# An antibody Fv against a bacterial THUMP domain

The target was the THUMP domain of ribosomal RNA large subunit methyltransferase K/L from Psychromonas ingrahamii. The site was a mostly helical surface on which charged side chains mixed with nonpolar ones.

Target sequence: QGYKVCLWSRFASRVLLKLSEFKVLDSMDLYLGCSNIPWETHFDVDKTFSIDFSGTNDEIRNTQFGALKIKDAIVDRFRKHFDERPNVQKRDADIRFNGRLWKDKATIYLDL

Starting Fv: VH: QVQLVQSGAEVKKPGASVKVSCKASGYTFTSLLINWMRQAPGQGLEWMGWINPKRDKPTYADKFQGRVTFTLDTSISTAYMELSRLRSDDTAVYYCARLSYTVLVFDYWGQGTLVTVSS VL: DVVMTQSPLSLPVTLGQPASISCRSSQSLSKGGSFDYLHWYLQKPGQSPQLLIYLVSRRFSGVPDRFSGSGSGTDFTLKISRVEAEDVGVYYCMQDLDKPYTFGQGTKLEIK

Computed backbone of the complex, before any changes:
Amino acid sequence: QGYKVCLWSRFASRVLLKLSEFKVLDSMDLYLGCSNIPWETHFDVDKTFSIDFSGTNDEIRNTQFGALKIKDAIVDRFRKHFDERPNVQKRDADIRFNGRLWKDKATIYLDL
Amino acid sequence: QVQLVQSGAEVKKPGASVKVSCKASGYTFTSLLINWMRQAPGQGLEWMGWINPKRDKPTYADKFQGRVTFTLDTSISTAYMELSRLRSDDTAVYYCARLSYTVLVFDYWGQGTLVTVSS
Amino acid sequence: DVVMTQSPLSLPVTLGQPASISCRSSQSLSKGGSFDYLHWYLQKPGQSPQLLIYLVSRRFSGVPDRFSGSGSGTDFTLKISRVEAEDVGVYYCMQDLDKPYTFGQGTKLEIK
């Protein structure tokens, strides 16, 4: 599955599966846009996850803050839907997500 | 259009049970939690708990634990709240509400069901 | 349980004048320096509650811009810049950070 995408992505150093993209002017837009992603279909709550975030704009000038808002959206969805909380793990997480912000658009990926 | 339509008003005696229905339309029923709230006459709102249509696992506020049961019939997109061993202070309007995907708060509420408990 | 305390409980207002409602929580509604999980509902006479403002300051779809919310931690405020006849009803703050989810006791806004 990931091997097929890697071969056809023309020298990509890793395989990314796009989950969503949406307009983002501020951190609330990032949180709310991510809240629409059905995170629970991509991993079980007993798995650990991590988030890498890249890019900035006029309102989101700190990539760690961007990653925090995506983490908040994931945790809140599990909390409100399942009364559960997945754990963040910076190294060797079971599931890795990537967020990219360019101008006023965020794109969220699953890192395969 | 999203709608939550509840069953009609009920009059019950102390010690009886009541079952209120909440029929959902305009969205995929199994995709969102159904929450239950009540409001005694002239009083504020009280959260009773929720049920997840996907997991068939209710969560109850401690105050109602042991007396309330949330159930579902997904074939007709309907949630139920049953409250047993009714007391006069259970007289209230009972509301169902769904959790919004987009804002993760209650966005659509049923019209309410008045349950009157009197001897 | 998180106790939500509103003031005033009764708010008579002259049409066209501003109104302000305070909500205080018994614990911080922020977790890990994230958003404050405080929301405002309006219950018009004979109707079900309707969402006005979520996450302190975001107006729900269709809510007029004369409504605004502010605050952080344990102290929150809903403001109406110019009260109109259609604003009559009972206003509730609500928290969904911790179970049980709890509402303030309500503020009844009336035109005097």

All structures and binding effects described here came from computation, and none from experiment. Residues were numbered sequentially along each chain, not by an antibody scheme. Each step mutated the reference, the best design up to that point, and was compared with it.

## Heavy-chain loops around target Lys80 and His81

Step 1 combined heavy-chain L32V and Y101D. Leu32 had no steady target contact, while Tyr101, in CDR-H3, hydrogen-bonded to target Arg77 and lay against it and His81. Predicted affinity rose, and the variant became the reference. Val32 made no steady contact either, and Asp101 only grazed target Ser35 and Asn36, so the contacts did not explain the gain.

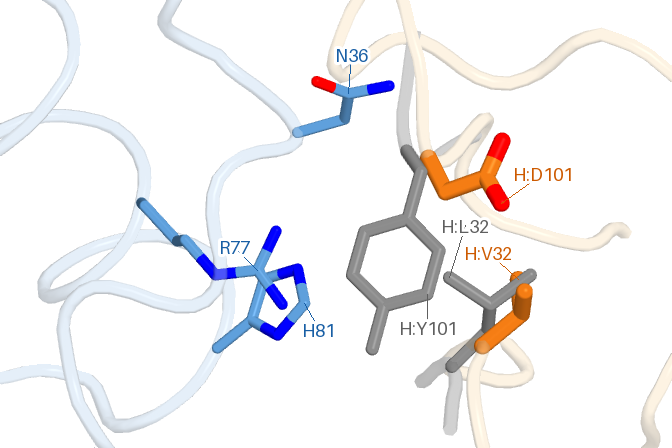
Heavy-chain Y101D and L32V with target Asn36, Arg77 and His81; in close-ups, old side chains are gray, new ones orange and target residues blue. Here and below, any dashes link polar atoms that lie close in one sampled model; the discussion ignores those that don't recur across predictions.

Step 2 made heavy-chain L99I, where the leucine rested against target Lys80. Predicted binding was about the same, and the reference stayed. Ile99 touched both Lys80 and His81, suggesting room for either branching pattern.

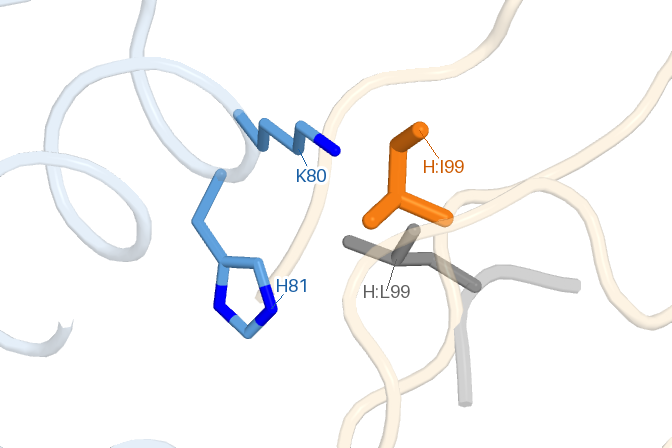
Heavy-chain L99I with target Lys80 and His81.

Step 3 paired heavy-chain T59N and D101T. Thr59 had brushed target Asp83, and Asp101 had brushed Ser35 and Asn36. Predicted affinity held level, so neither mutation was kept. The replacements made the same faint contacts, and a negative charge at position 101 appeared dispensable here.

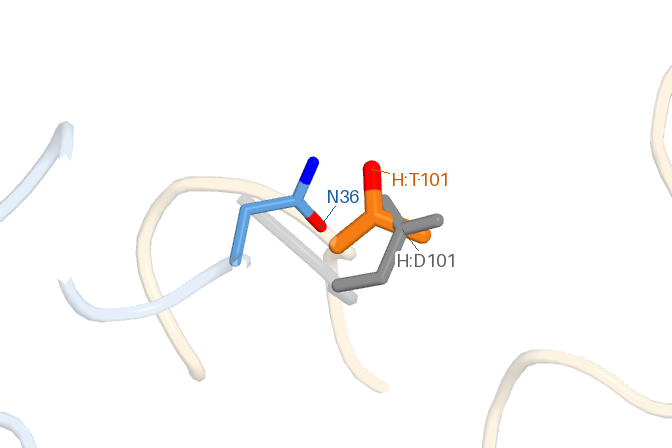
Heavy-chain D101T with target Asn36.

Step 4 introduced heavy-chain L33Q in CDR-H1, where the leucine lay against target His81. Predicted binding was stronger, and Gln33 was carried forward. It hydrogen-bonded to the backbone of target Lys80 and His81, while heavy-chain Asn52 and Lys54 gained contact with target Phe82. The amide probably satisfied backbone groups near the helix end, which leucine cannot do.

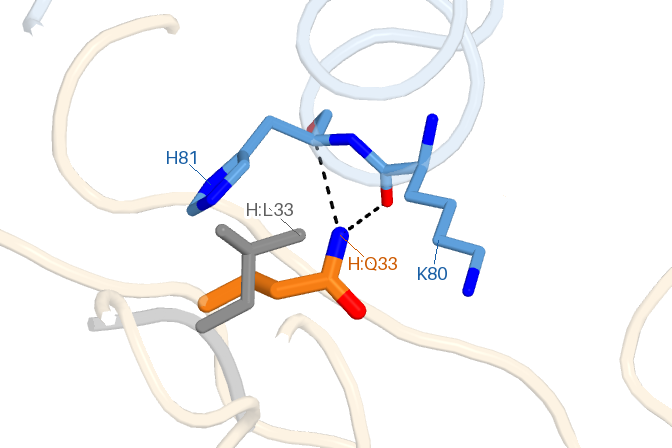
Heavy-chain L33Q with target Lys80 and His81.

Step 5 joined heavy-chain Q33L to light-chain L29Y and L97F. Gln33 held those two hydrogen bonds, Leu29 had no steady target contact, and the backbone of Leu97 bonded to target Arg79. Predicted affinity fell, and the set was dropped. Tyr29 found no steady partner and Phe97 kept the backbone bond, but Leu33 merely leaned on His81. Losing the glutamine's bonds was the likeliest cost, though it was not isolated.

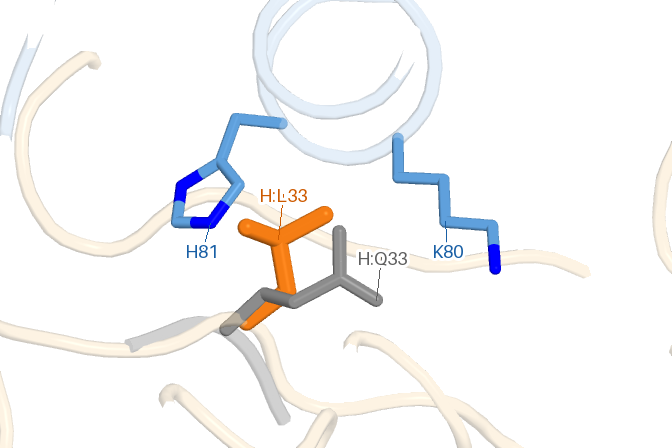
Heavy-chain Q33L with target Lys80 and His81.

Step 6 made heavy-chain Q33E and D101E with light-chain L55M. In this reference, Gln33 bonded to the target backbone, Asp101 formed a salt bridge with target Arg77, and Leu55 covered target Met28 and Tyr31. Predicted binding hardly moved, and the reference stood. Glu33 hydrogen-bonded to His81, Glu101 only skimmed Asn36, and Met55 kept both contacts. The salt bridge seemed expendable, although opposing effects could have cancelled.

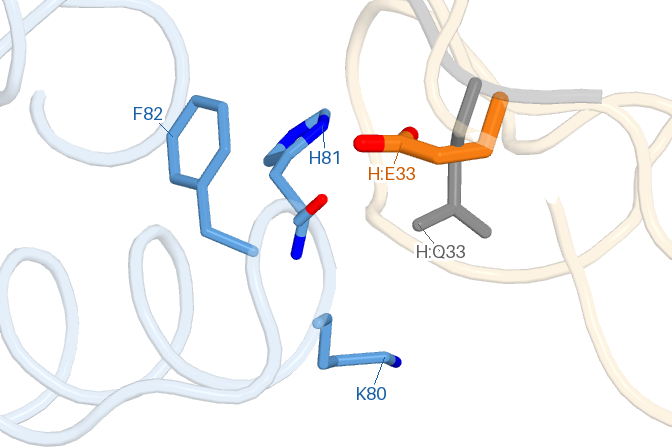
Heavy-chain Q33E with target Lys80, His81 and Phe82.

## CDR-H2 and the acidic edges of the site

Step 7 combined heavy-chain W50Y, N52T and D101L. Trp50 spanned target His81, Phe82 and Asp83; Asn52 bonded to the His81 backbone and touched Phe82; Asp101 paired with Arg77. Predicted binding was far weaker, and the variant was discarded. Tyr50 reached only Asp83, Thr52 kept the bond but lost Phe82, and Leu101 traded the salt bridge for contact with His81. Thinner coverage of Phe82 plausibly contributed, but no single mutation could be blamed.

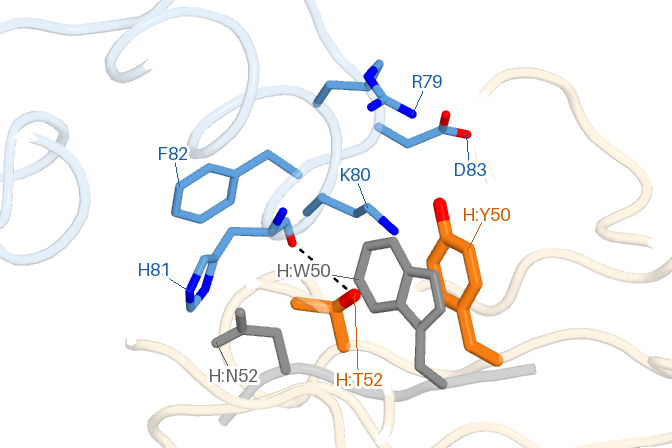
Heavy-chain W50Y and N52T with target Arg79 through Asp83.

Step 8 made heavy-chain R55E and D101Q with light-chain R58L. All three old residues formed salt bridges to the target: Arg55 with Glu84, Asp101 with Arg77, and Arg58 with Asp26 and Asp29. Predicted affinity fell, leaving the reference in place. Every one of these bridges vanished, and Glu55 put a negative charge beside Glu84, although it still touched Phe82 and Leu58 still touched Met28. Poorer charge matching was the likely cause.

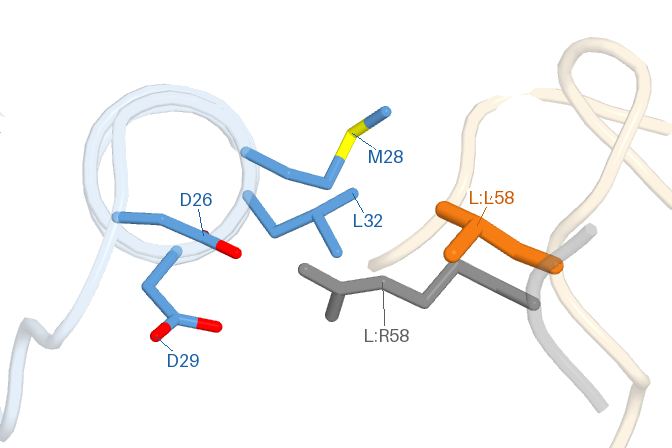
Light-chain R58L with target Asp26, Met28, Asp29 and Leu32.

Step 9 brought together heavy-chain R55Y and light-chain Y54L and L97D. Arg55 contacted target Phe82 and Glu84, framework Tyr54 sat against target Leu32, and the Leu97 backbone bonded to target Arg79. Predicted affinity rose, and all three mutations entered the reference. Tyr55 kept Phe82 without the salt bridge, Leu54 kept Leu32, and Asp97 only brushed Arg79. Elsewhere, heavy-chain Val103 met target Leu32 and the backbone of light-chain Ser34 bonded to target Asp72. Such resettling may have helped, since the mutated residues' own contacts offered no clear reason.

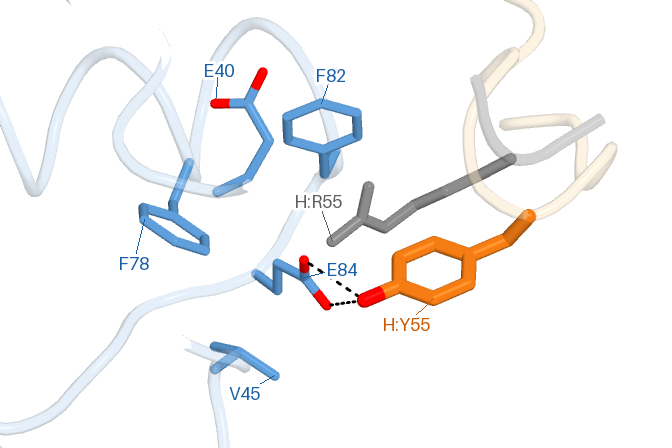
Heavy-chain R55Y with target Glu40, Val45, Phe78, Phe82 and Glu84.

## CDR-L1 and CDR-H3 around target Asp76

Step 10 paired heavy-chain D101N with light-chain Y37G. Asp101 now made only glancing target contacts, whereas Tyr37 pressed against target Asp76 and hydrogen-bonded to it. Predicted binding was weaker, and the pair was rejected. Gly37 had no steady contact, the Asn101 backbone bonded to target Asn36, and the Fv shifted on the target. Removing the tyrosine side chain probably took away a support for the original orientation.

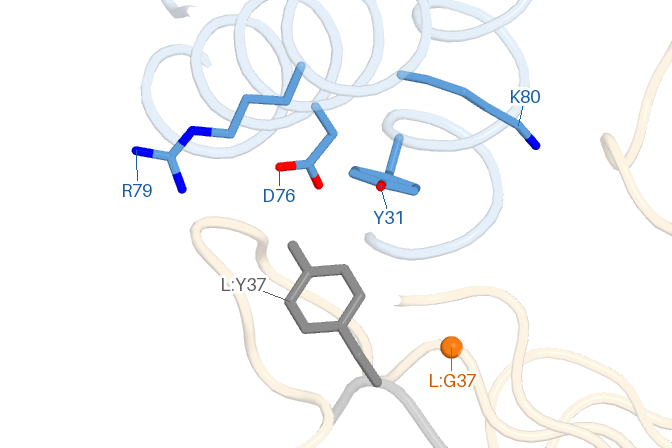
Light-chain Y37G with target Tyr31, Asp76, Arg79 and Lys80.

Step 11 made heavy-chain V32A and V103I. Val32 grazed target His81, and Val103 rested on target Leu32. With predicted affinity essentially unchanged, the reference remained. Ala32 had no steady contact and Ile103 scarcely reached Leu32, suggesting that neither original contact contributed much.

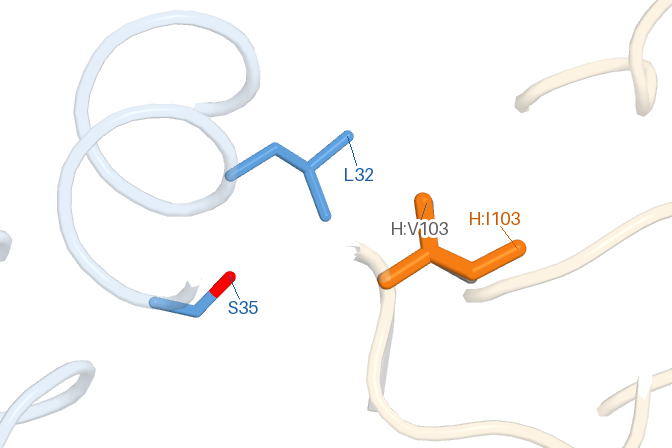
Heavy-chain V103I with target Leu32 and Ser35.

Step 12 combined heavy-chain Q33Y and L104K with light-chain R58F. Gln33 bonded to the backbone of target Lys80. Leu104 fitted against target Ser35 and Asp76 and bonded to Lys80 through its own backbone, while Arg58 bridged target Asp26 and Asp29. Predicted affinity fell sharply, and nothing was retained. The complex could not be modelled reliably, so the new contacts were unknown. Crowding at 33, a buried charge at 104 and lost salt bridges at 58 were all possible causes.

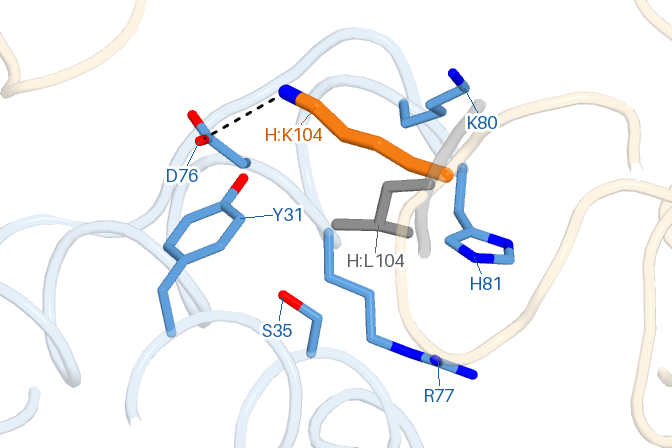
Heavy-chain L104K with target Tyr31, Ser35, Asp76, Arg77, Lys80 and His81.

## Contacts at target Leu32 and from Lys80 to Asp83

Step 13 paired heavy-chain T59H with light-chain L54V. Thr59 skimmed target Asp83, and Leu54 touched target Leu32. Predicted binding was similar, so the reference stayed. His59 remained marginal and Val54 lost its contact, which implied that both positions were tolerant.

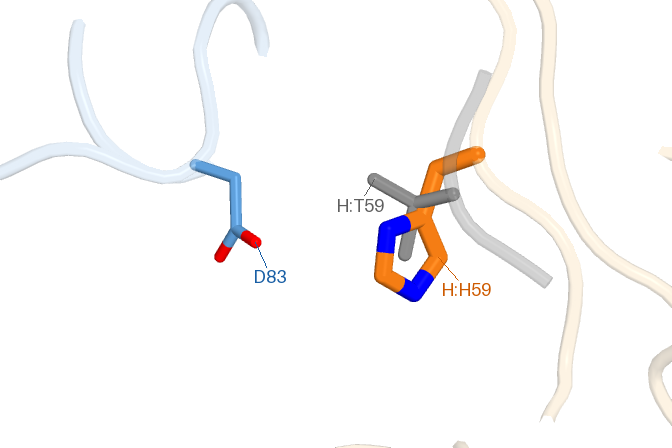
Heavy-chain T59H with target Asp83.

Step 14 made heavy-chain Y55N and L99Q. Tyr55 lay on target Phe82, and Leu99 on target Lys80 and His81. Predicted affinity stayed level, and neither mutation was adopted. Both new residues touched those partners only lightly, while heavy-chain Lys54 gained a salt bridge with target Glu40 but also approached the like-charged Arg77. The lost packing was presumably minor or offset.

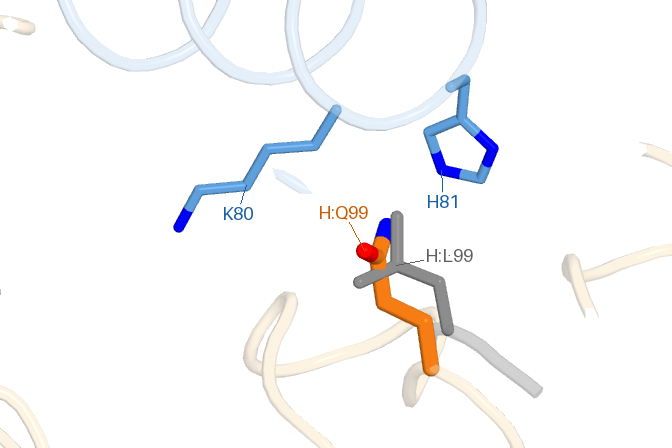
Heavy-chain L99Q with target Lys80 and His81.

## Polar groups along the target helices

Step 15 joined heavy-chain Y55K and light-chain Y37K. Tyr55 touched target Phe82, and Tyr37 hydrogen-bonded to target Asp76. Predicted binding was stronger, making this variant the reference. Lys55 still lay along Phe82 and added a hydrogen bond to its backbone, while Lys37 formed a salt bridge with Asp76. Lysine offers a nonpolar stem and a charged tip, which plausibly suited both sites, but the two contributions were not separated.

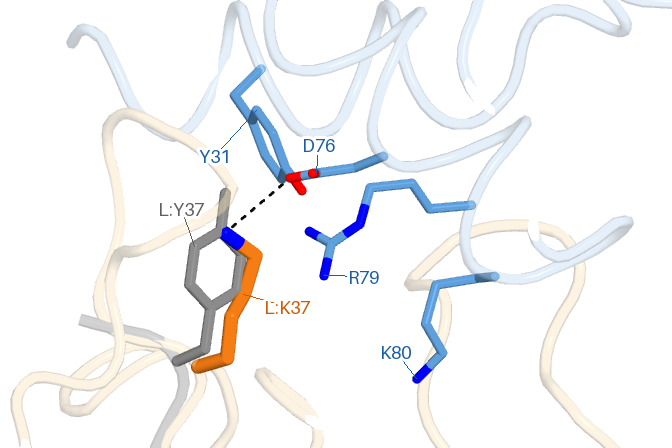
Light-chain Y37K with target Tyr31, Asp76, Arg79 and Lys80.

Step 16 combined heavy-chain Q33L and T102N with light-chain D97L. Gln33 bonded to the backbone of target Lys80, Thr102 touched target Asn36, and the Asp97 backbone now bonded to target Arg79. Predicted affinity was little changed, and the reference was kept. Leu33 only grazed His81 and Leu97 lost contact, but Asn102 hydrogen-bonded to Asn36 and, through its backbone, to Ser35. These new bonds may have compensated for the missing glutamine.

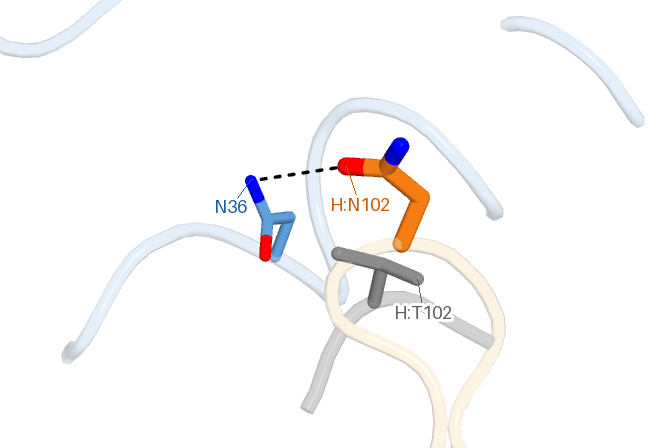
Heavy-chain T102N with target Asn36.

## The whole interface

The best design came from step 15. It carried heavy-chain L32V, L33Q, R55K and Y101D, with light-chain Y37K, Y54L and L97D. Its predicted binding was far stronger than that of the starting Fv, and its interface was modelled with confidence.

Final Fv: VH: QVQLVQSGAEVKKPGASVKVSCKASGYTFTSVQINWMRQAPGQGLEWMGWINPKKDKPTYADKFQGRVTFTLDTSISTAYMELSRLRSDDTAVYYCARLSDTVLVFDYWGQGTLVTVSS VL: DVVMTQSPLSLPVTLGQPASISCRSSQSLSKGGSFDKLHWYLQKPGQSPQLLILLVSRRFSGVPDRFSGSGSGTDFTLKISRVEAEDVGVYYCMQDDDKPYTFGQGTKLEIK

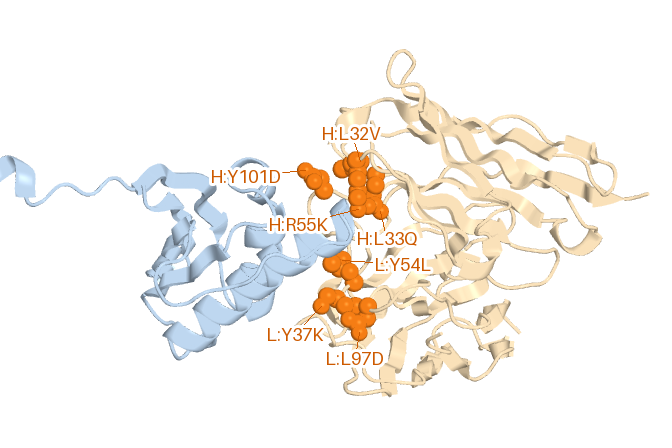
The final complex, with the target pale blue, the Fv pale orange and side chains that differ from the start as orange spheres.

In the heavy chain, the predictions favored hydrogen-bond donors facing the target backbone from Lys80 to Phe82: Gln33, Asn52 and Lys55. Only Gln33 had its benefit isolated. They also favored keeping the broad ring of Trp50 against target Phe82 and nonpolar Leu104 beside target Ser35. Asp101 could pair with target Arg77, although threonine and glutamate were tolerated, as were changes at heavy-chain 59, 99 and 103.

In the light chain, the favored design matched the target's charges, pairing Lys37 with target Asp76, Arg58 with Asp26 and Asp29, Asp96 with Lys80, and Lys99 with Asp83. Nonpolar Phe35 and Leu55 covered target Met28 and Tyr31. Light-chain Phe35, Asp96 and Lys99 were never varied, so their roles rested on modelled contacts alone.

The predictions disfavored variants that shrank heavy-chain Trp50 and Asn52, placed an acid beside target Glu84, charged heavy-chain 104, reduced light-chain 37 to glycine or made light-chain 58 nonpolar. Each of these cautions came from mutations tested in combination.